# An antibody Fv against a bacterial hydrolase

Our starting design is an antibody Fv that sits across an exposed pair of strands on a bacterial hydrolase.

The target: MALPLAPRPTVIYVDVDDTLVRSFGSKRIPMFPMVERVRELHERGAELYCWSTGGAAYARQTATELGLADCFVAFLPKPHLLLDDVAVKDWRMREVHPSEAPSRDVEELLRRPG

The starting design: VH: EVQLEESGPELVKPGASVKISCKASGYNFTDYLYNWLRQKPGQGLEWIGWVFYPYTEYNEKFKDKATLTADTSSSIVYMHLSSLTSDDNAVYFCTRVLGPGKGNYWGEGTLLTVSS VL: DILMTQTPLSLPVSLGDQASISCRSSQSLLDSKGNNYLEWYLQKPGQSPTLLIYKASNRYSGVPDRFSGSGSGTDFTLKISRVEAEDLGVYYCFQNYDTPYTFGAGTKLEVK

In silico complex, binder last:
Amino acid sequence: MALPLAPRPTVIYVDVDDTLVRSFGSKRIPMFPMVERVRELHERGAELYCWSTGGAAYARQTATELGLADCFVAFLPKPHLLLDDVAVKDWRMREVHPSEAPSRDVEELLRRPG
Amino acid sequence: EVQLEESGPELVKPGASVKISCKASGYNFTDYLYNWLRQKPGQGLEWIGWVFYPYTEYNEKFKDKATLTADTSSSIVYMHLSSLTSDDNAVYFCTRVLGPGKGNYWGEGTLLTVSS
Amino acid sequence: DILMTQTPLSLPVSLGDQASISCRSSQSLLDSKGNNYLEWYLQKPGQSPTLLIYKASNRYSGVPDRFSGSGSGTDFTLKISRVEAEDLGVYYCFQNYDTPYTFGAGTKLEVK
């Protein structure tokens, strides 16, 4: 098994509804600051995954509509059950709300824990 | 506290234009969609259009009457109304929404009076 | 444009009565996912409208449970199980299914 010679990129999961699109009536409208922040994170070398309770196909379709499909490594459903010996609250993972993410320093968002 | 403040009442002559403002404070301006509506005296409500930075959509009836813009640096949504007549006498409301059943709030309204 | 027809236009009641307001749309407001894009608003005298019901049957936060919405497609009803003085004003239905978004003409709820 080969060890990586360079640090792994920062891995970021990005939600769809109320993160990349906002619903108003029957319309889903892009959240422009978040769309642009995702492009910026991709350009800066972050490893991005898009996930949704609506499923992987929905996540892919929405990212495609936004012109962001090429920014994501993969599209995933959100899980109903996680089988892991460490609770999610104890993961070395930061949670940033989409209302705050566009205004945060991009270097802070890219910083890997520990 | 959440705030959505409309500019004060306007008294204008026929043929003039007016720019009504709606200032958001206490929250992230670009998170919300902002509607403009009007209510003529003693009448119901008409939807004019919306802004969700940087996007807009208009009621076709108002496409040649109203122009909606947003200034993200000052957190203000503007509505420019042109070629005013007495038919434009109304209270003009700005509103915000975050989503279905979320963040719904109406400004107090801006009274526009067009008098000869 | 989707026409929204409210009945009655004036609804006199005694306090404590049940009130029922009808809204009919000229086109279905139901999408393929089962959502009805119909809202109810109350405008009290001298005030801005406030949201009561969204998606036909869901109460907005802080709205008392004496308010209930029902219906689907083109026919919708708002019921108030026991009218209180604070419920007086003009009720509007509103569709946000397709542009232009449109309101009903309003129903004035007032004391007999």

Nothing here is measured in a lab: every structure and outcome is a computed prediction. Numbering runs sequentially along each chain, and binder residues are marked VH or VL.

VH surrounds target Phe24 and Ile29 with largely hydrophobic side chains, and forms salt bridges with target Lys27 and Asp18. VL meets the turn at target Gly25 and Ser26. This design is the current lead until a round improves on it.

## The rim of the VH footprint

Consider VH E57Y. Relative to the current lead, predicted affinity is lowered. The glutamate forms a salt bridge with target Lys27, which tyrosine only grazes, so the missing charge is the likely cost.

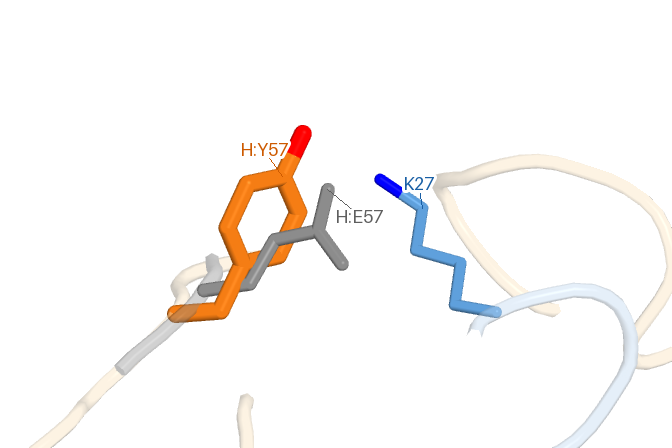
VH E57Y beside target Lys27, with the old side chain gray, the new one orange and target residues blue. Throughout, dashed lines are the polar contacts of just the one model drawn; only those that persist from model to model count as bonds in the text.

For VH T30P with VH Y53H, the model gives severely impaired binding. VH Thr30 brushes target Pro33 and VH Tyr53 rests on target Phe32, but the variant cannot be placed reliably. We can't say which contacts survive or which swap is responsible.

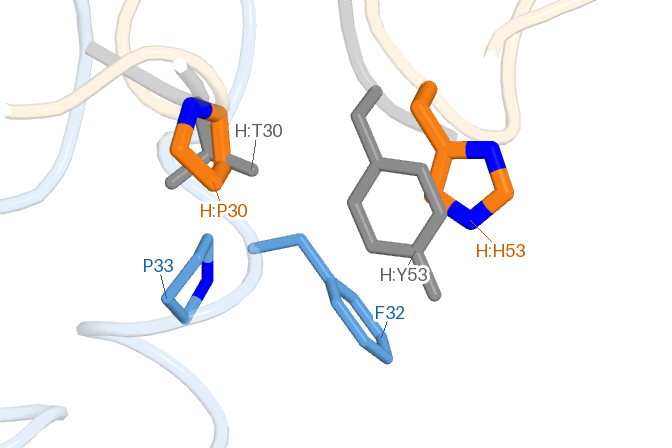
VH T30P and Y53H, laid onto the earlier pose, near target Phe32 and Pro33.

According to the prediction, VH N28G makes the binder better at holding the target. The asparagine's hydrogen bond to the backbone of target Ser99 goes, and VH Tyr27 settles against that serine. Perhaps glycine lets CDR-H1 relax, though the contacts alone don't explain the gain. This becomes the current lead.

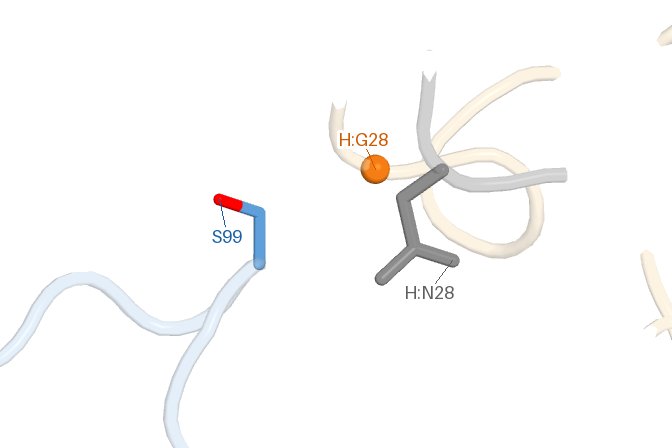
VH N28G near target Ser99.

## Around target Arg22 and Phe24

Next come VH F52Y and VH Y55H, which yield a far looser predicted binder. VH Tyr52 keeps the phenylalanine's contacts with target Arg22, Phe24, Ile29 and Met31, and adds a hydrogen bond to the arginine. VH His55 keeps target Ile29 but loses Pro30. A hydroxyl in greasy surroundings could be costly, as could the smaller ring.

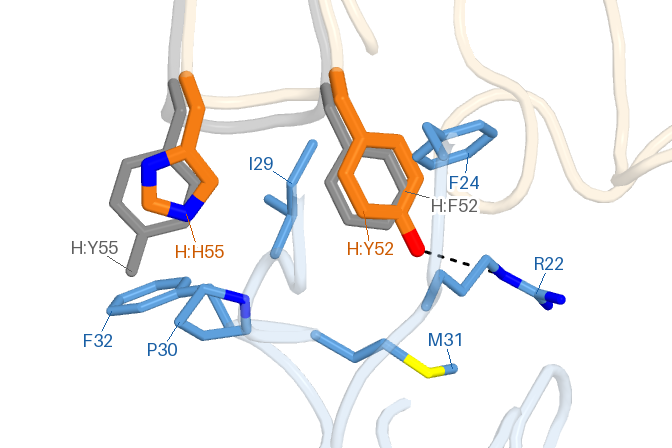
VH F52Y and Y55H among target Arg22, Phe24, Ile29, Pro30, Met31 and Phe32.

The VH L98D mutant should bind much less avidly than the current lead. This CDR-H3 leucine has no lasting contact, while the aspartate's backbone hydrogen-bonds to target Arg22. Several neighbors gain contacts, but VH Phe52 leaves target Phe24 and VL Tyr97 loses a backbone bond to target Ser26. In this setting, the swap seems to unsettle the wider fit.

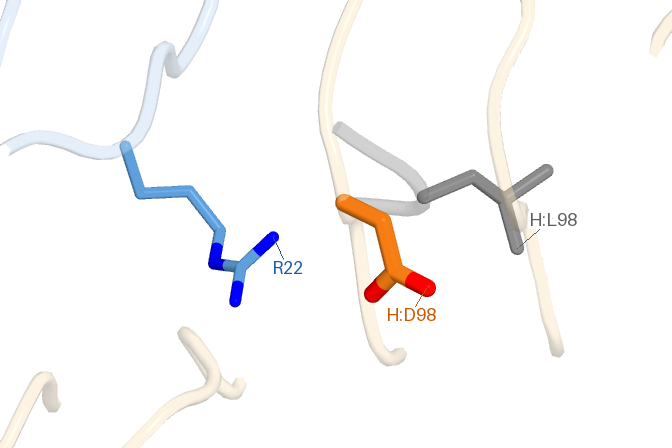
VH L98D near target Arg22, with the old binder laid onto the new pose.

Consider VH L33F with VH Y53R. Predicted affinity falls sharply. The phenylalanine extends the leucine's contact with target Phe24 to Arg22, Ser23 and Ile29, but VH Phe52 loses Phe24, which may signal crowding. The arginine gives up the tyrosine's contact with target Pro33. Either swap could be at fault.

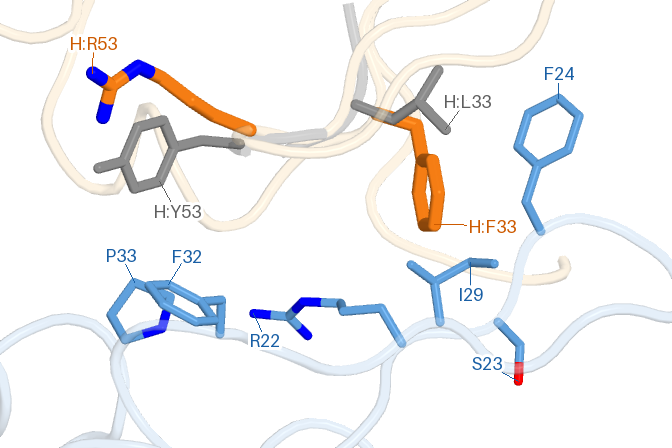
VH L33F and Y53R with target Arg22, Ser23, Phe24, Ile29, Phe32 and Pro33.

For VH F52S with VL D98R, modelled binding is impaired. Serine abandons the ring's broad contact and only skims target Ile29, while arginine drops the aspartate's hydrogen bond to target Ser26. Both losses plausibly matter.

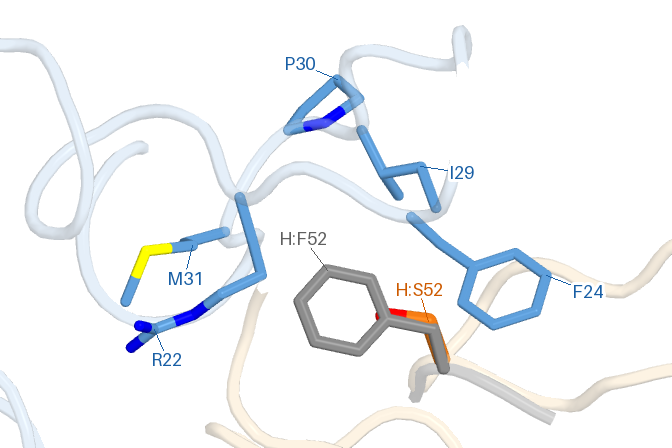
VH F52S facing target Arg22, Phe24, Ile29, Pro30 and Met31.

## CDR-H1 and its neighbors

The prediction says VH D31M with VH P100K makes the binder better at holding the target. The methionine keeps the aspartate's backbone bond to target Arg22 and its contacts with target Met31 and Ser99, and adds target Pro98. The lysine trades the proline's contact with Arg22 for a salt bridge to target Asp18. Extra hydrophobic contact and a charge pair could both help, and the two swaps enter the current lead together.

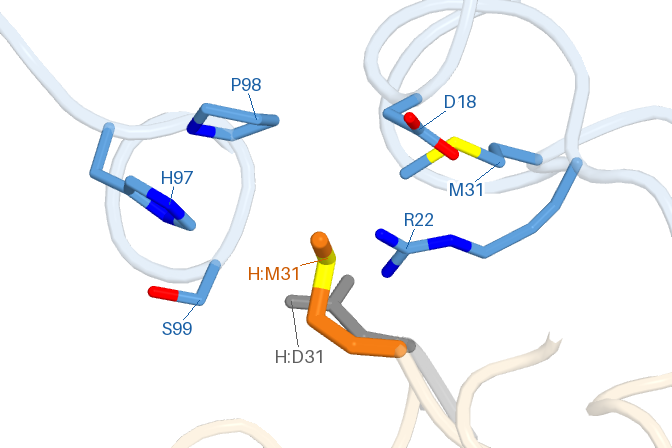
VH D31M with target Asp18, Arg22, Met31, His97, Pro98 and Ser99.

Now we evaluate VH M31L with VH Y53M, and the result is a much looser predicted binder. The branched leucine keeps the backbone bond and touches target His97, but loses target Met31 and Pro98. VH Met53 hardly reaches target Pro33, and VH Thr30 loses it too. Thinner packing along this edge is a likely reason.

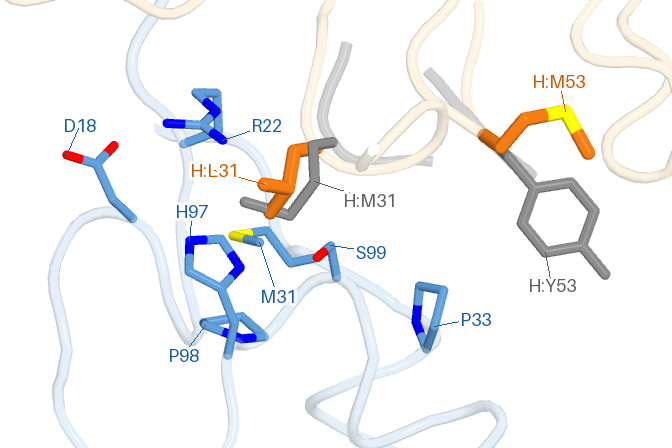
VH M31L and Y53M near target Arg22, Met31, Pro33, His97, Pro98 and Ser99.

The mutant with VH L33M and VL Y37K should bind far less avidly. Methionine meets target Phe24 as leucine does. Lysine keeps target Gly25 but loses the tyrosine's contact with Ser26, and VL Asn96 lets go of both. That casts suspicion on the lysine without isolating it.

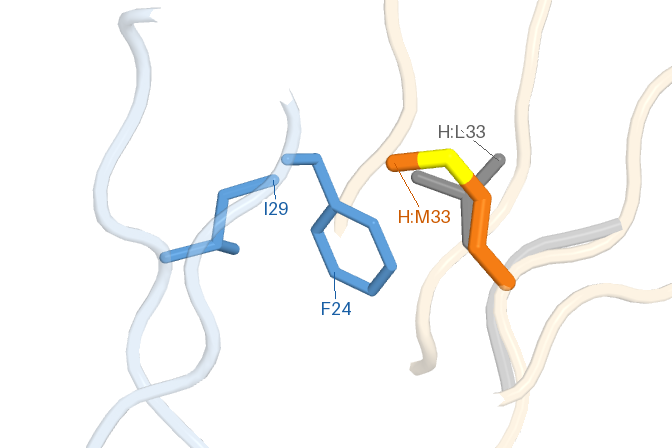
VH L33M beside target Phe24 and Ile29.

## VL and the flanking aromatics

Consider VL Y60F. Predicted affinity is neither clearly raised nor lowered. Neither ring in this CDR-L2 position holds a contact with the target, so the hydroxyl appears dispensable. We keep the current lead.

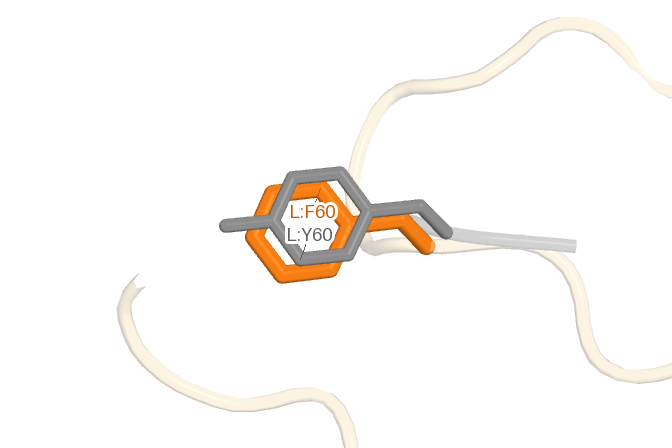
VL Y60F, with no target residue close enough to draw.

For VH Y55W with VL Y97W, modelled binding is essentially unaltered. VH Trp55 keeps target Phe32, adds Ile29 and hydrogen-bonds to the backbone of Pro30, which the tyrosine lies against. VL Trp97 adds packing on target Gly25 and Ser26 and another backbone bond, while its VL neighbors lose contacts there. The gains and losses may cancel, and neither swap is kept.

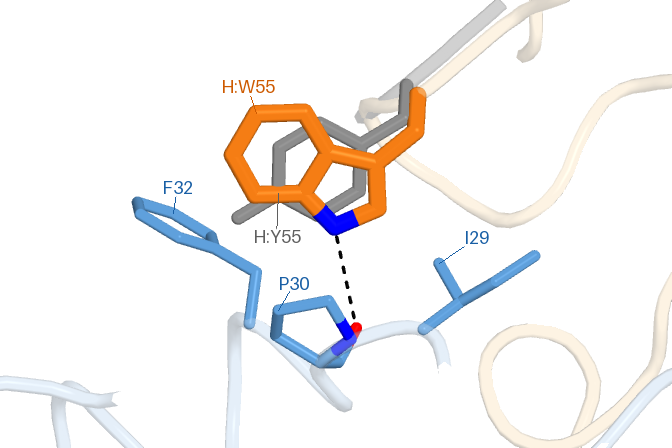
VH Y55W with target Ile29, Pro30 and Phe32.

By the prediction, VH Y32W with VL Y97L leaves the binder about as good at holding the target. Where VH Tyr32 grazes target Phe24, tryptophan leans on Arg22. VL Leu97 still bonds to target Ser26 through its backbone, as tyrosine and tryptophan do, which suggests the main chain does the work. The current lead stays.

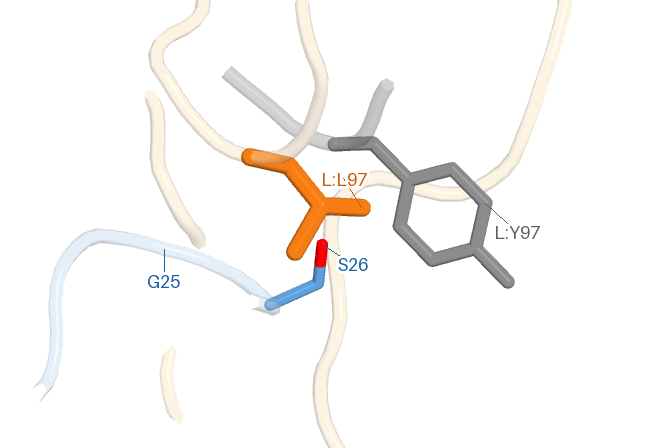
VL Y97L at target Gly25 and Ser26.

## CDR-H3 and the patch around target Ser99

We turn to VH V97H with VH L98D, and get a tighter predicted binder, which becomes the current lead. The histidine has less contact with target Phe24 than the valine does. The aspartate exchanges the leucine's packing on target Arg22 for a backbone hydrogen bond, and VL Tyr97 regains a backbone bond to target Ser26.

Recall that VH L98D alone is predicted to be very harmful in an earlier design. Now VH Lys100 lies close to target Arg22, and an acid might ease that repulsion. But VH His97 and VH Met31 are also new since then, so the cause of the reversal stays open.

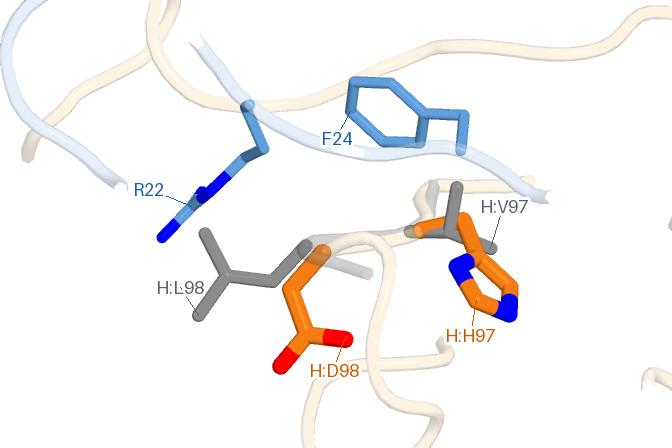
VH V97H and L98D near target Arg22 and Phe24.

The mutant with VH G28R and VH Y53H should bind less avidly. Unlike glycine, the arginine packs against target His97 and Ser99, and it hydrogen-bonds to that histidine. But VH His53 only brushes target Phe32 and Pro33, and VH Asp98 loses its bond to target Arg22. The new contacts apparently don't compensate.

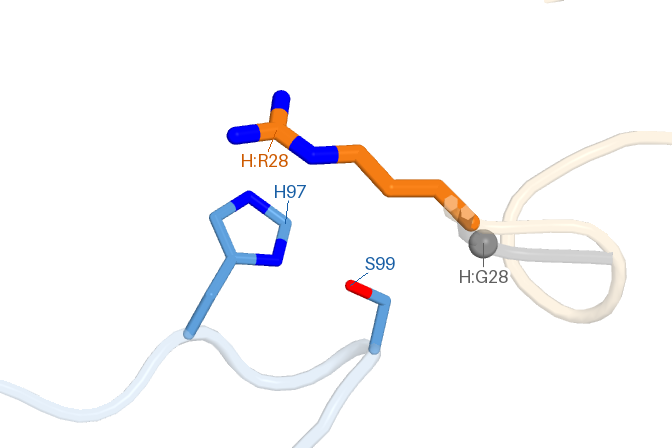
VH G28R with target His97 and Ser99.

Consider VH D98Y with VL D98S. Predicted affinity is lowered. The tyrosine loses the backbone bond to target Arg22, and the serine loses the hydrogen bond to target Ser26. Each swap removes a polar link, so either may contribute.

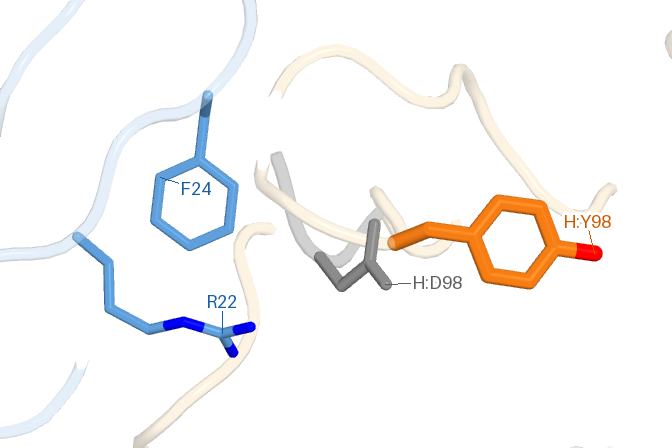
VH D98Y near target Arg22 and Phe24.

For VH G28R with VH D98E, modelled binding is impaired. The arginine again engages target His97 and Ser99, and glutamate preserves the charge and the backbone bond to target Arg22. Yet VH Thr30 leaves target Pro33, and VL Tyr97 loses a backbone bond to target Ser26. Arginine may distort a loop that suits glycine, though it is never tested alone.

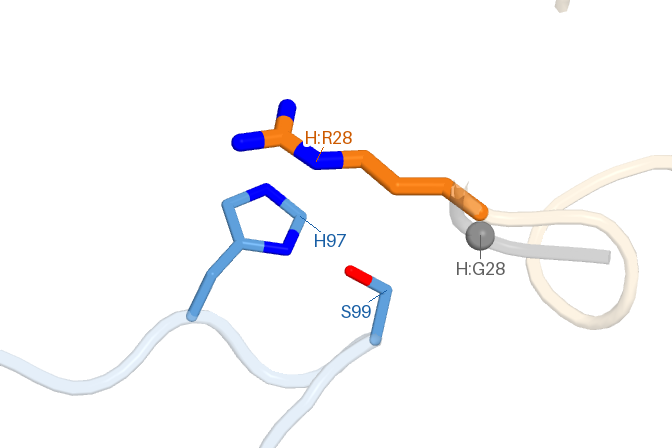
VH G28R next to target His97 and Ser99.

## The whole interface

The best design overall carries VH N28G, D31M, V97H, L98D and P100K. It is predicted to bind far better than the start, with a confidently modelled interface.

Its sequence: VH: EVQLEESGPELVKPGASVKISCKASGYGFTMYLYNWLRQKPGQGLEWIGWVFYPYTEYNEKFKDKATLTADTSSSIVYMHLSSLTSDDNAVYFCTRHDGKGKGNYWGEGTLLTVSS VL: DILMTQTPLSLPVSLGDQASISCRSSQSLLDSKGNNYLEWYLQKPGQSPTLLIYKASNRYSGVPDRFSGSGSGTDFTLKISRVEAEDLGVYYCFQNYDTPYTFGAGTKLEVK

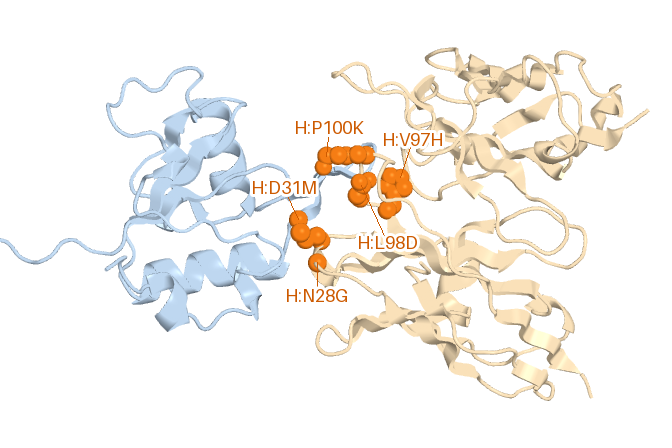
The final complex, with the target pale blue, the binder pale orange and side chains that differ from the start as orange spheres.

So what does this target want? The predictions favor a hydrophobic center: VH Leu33, Trp50 and Phe52 over target Phe24 and Ile29, with a large aromatic at VH 55 and tyrosine at VH 53 along target Pro30, Phe32 and Pro33. In CDR-H1 they favor glycine at VH 28 and a long, flexible methionine at VH 31.

Around that center, they favor matched polar partners: VH Glu57 for target Lys27, VH Lys100 for target Asp18, and VL Asp98 for target Ser26. VL Tyr37 covers target Gly25, while VL 97 tolerates different side chains and bonds through its backbone. VH Asp98 is favored only in the company of VH His97, Lys100 and Met31.

They argue against removing the acid at VH 57 and, less certainly because those swaps come in pairs, against replacing VH Leu33, Phe52 or Tyr53, or putting positive charge at VH 28, VL 37 or VL 98. Extra contacts alone are a poor guide to predicted binding.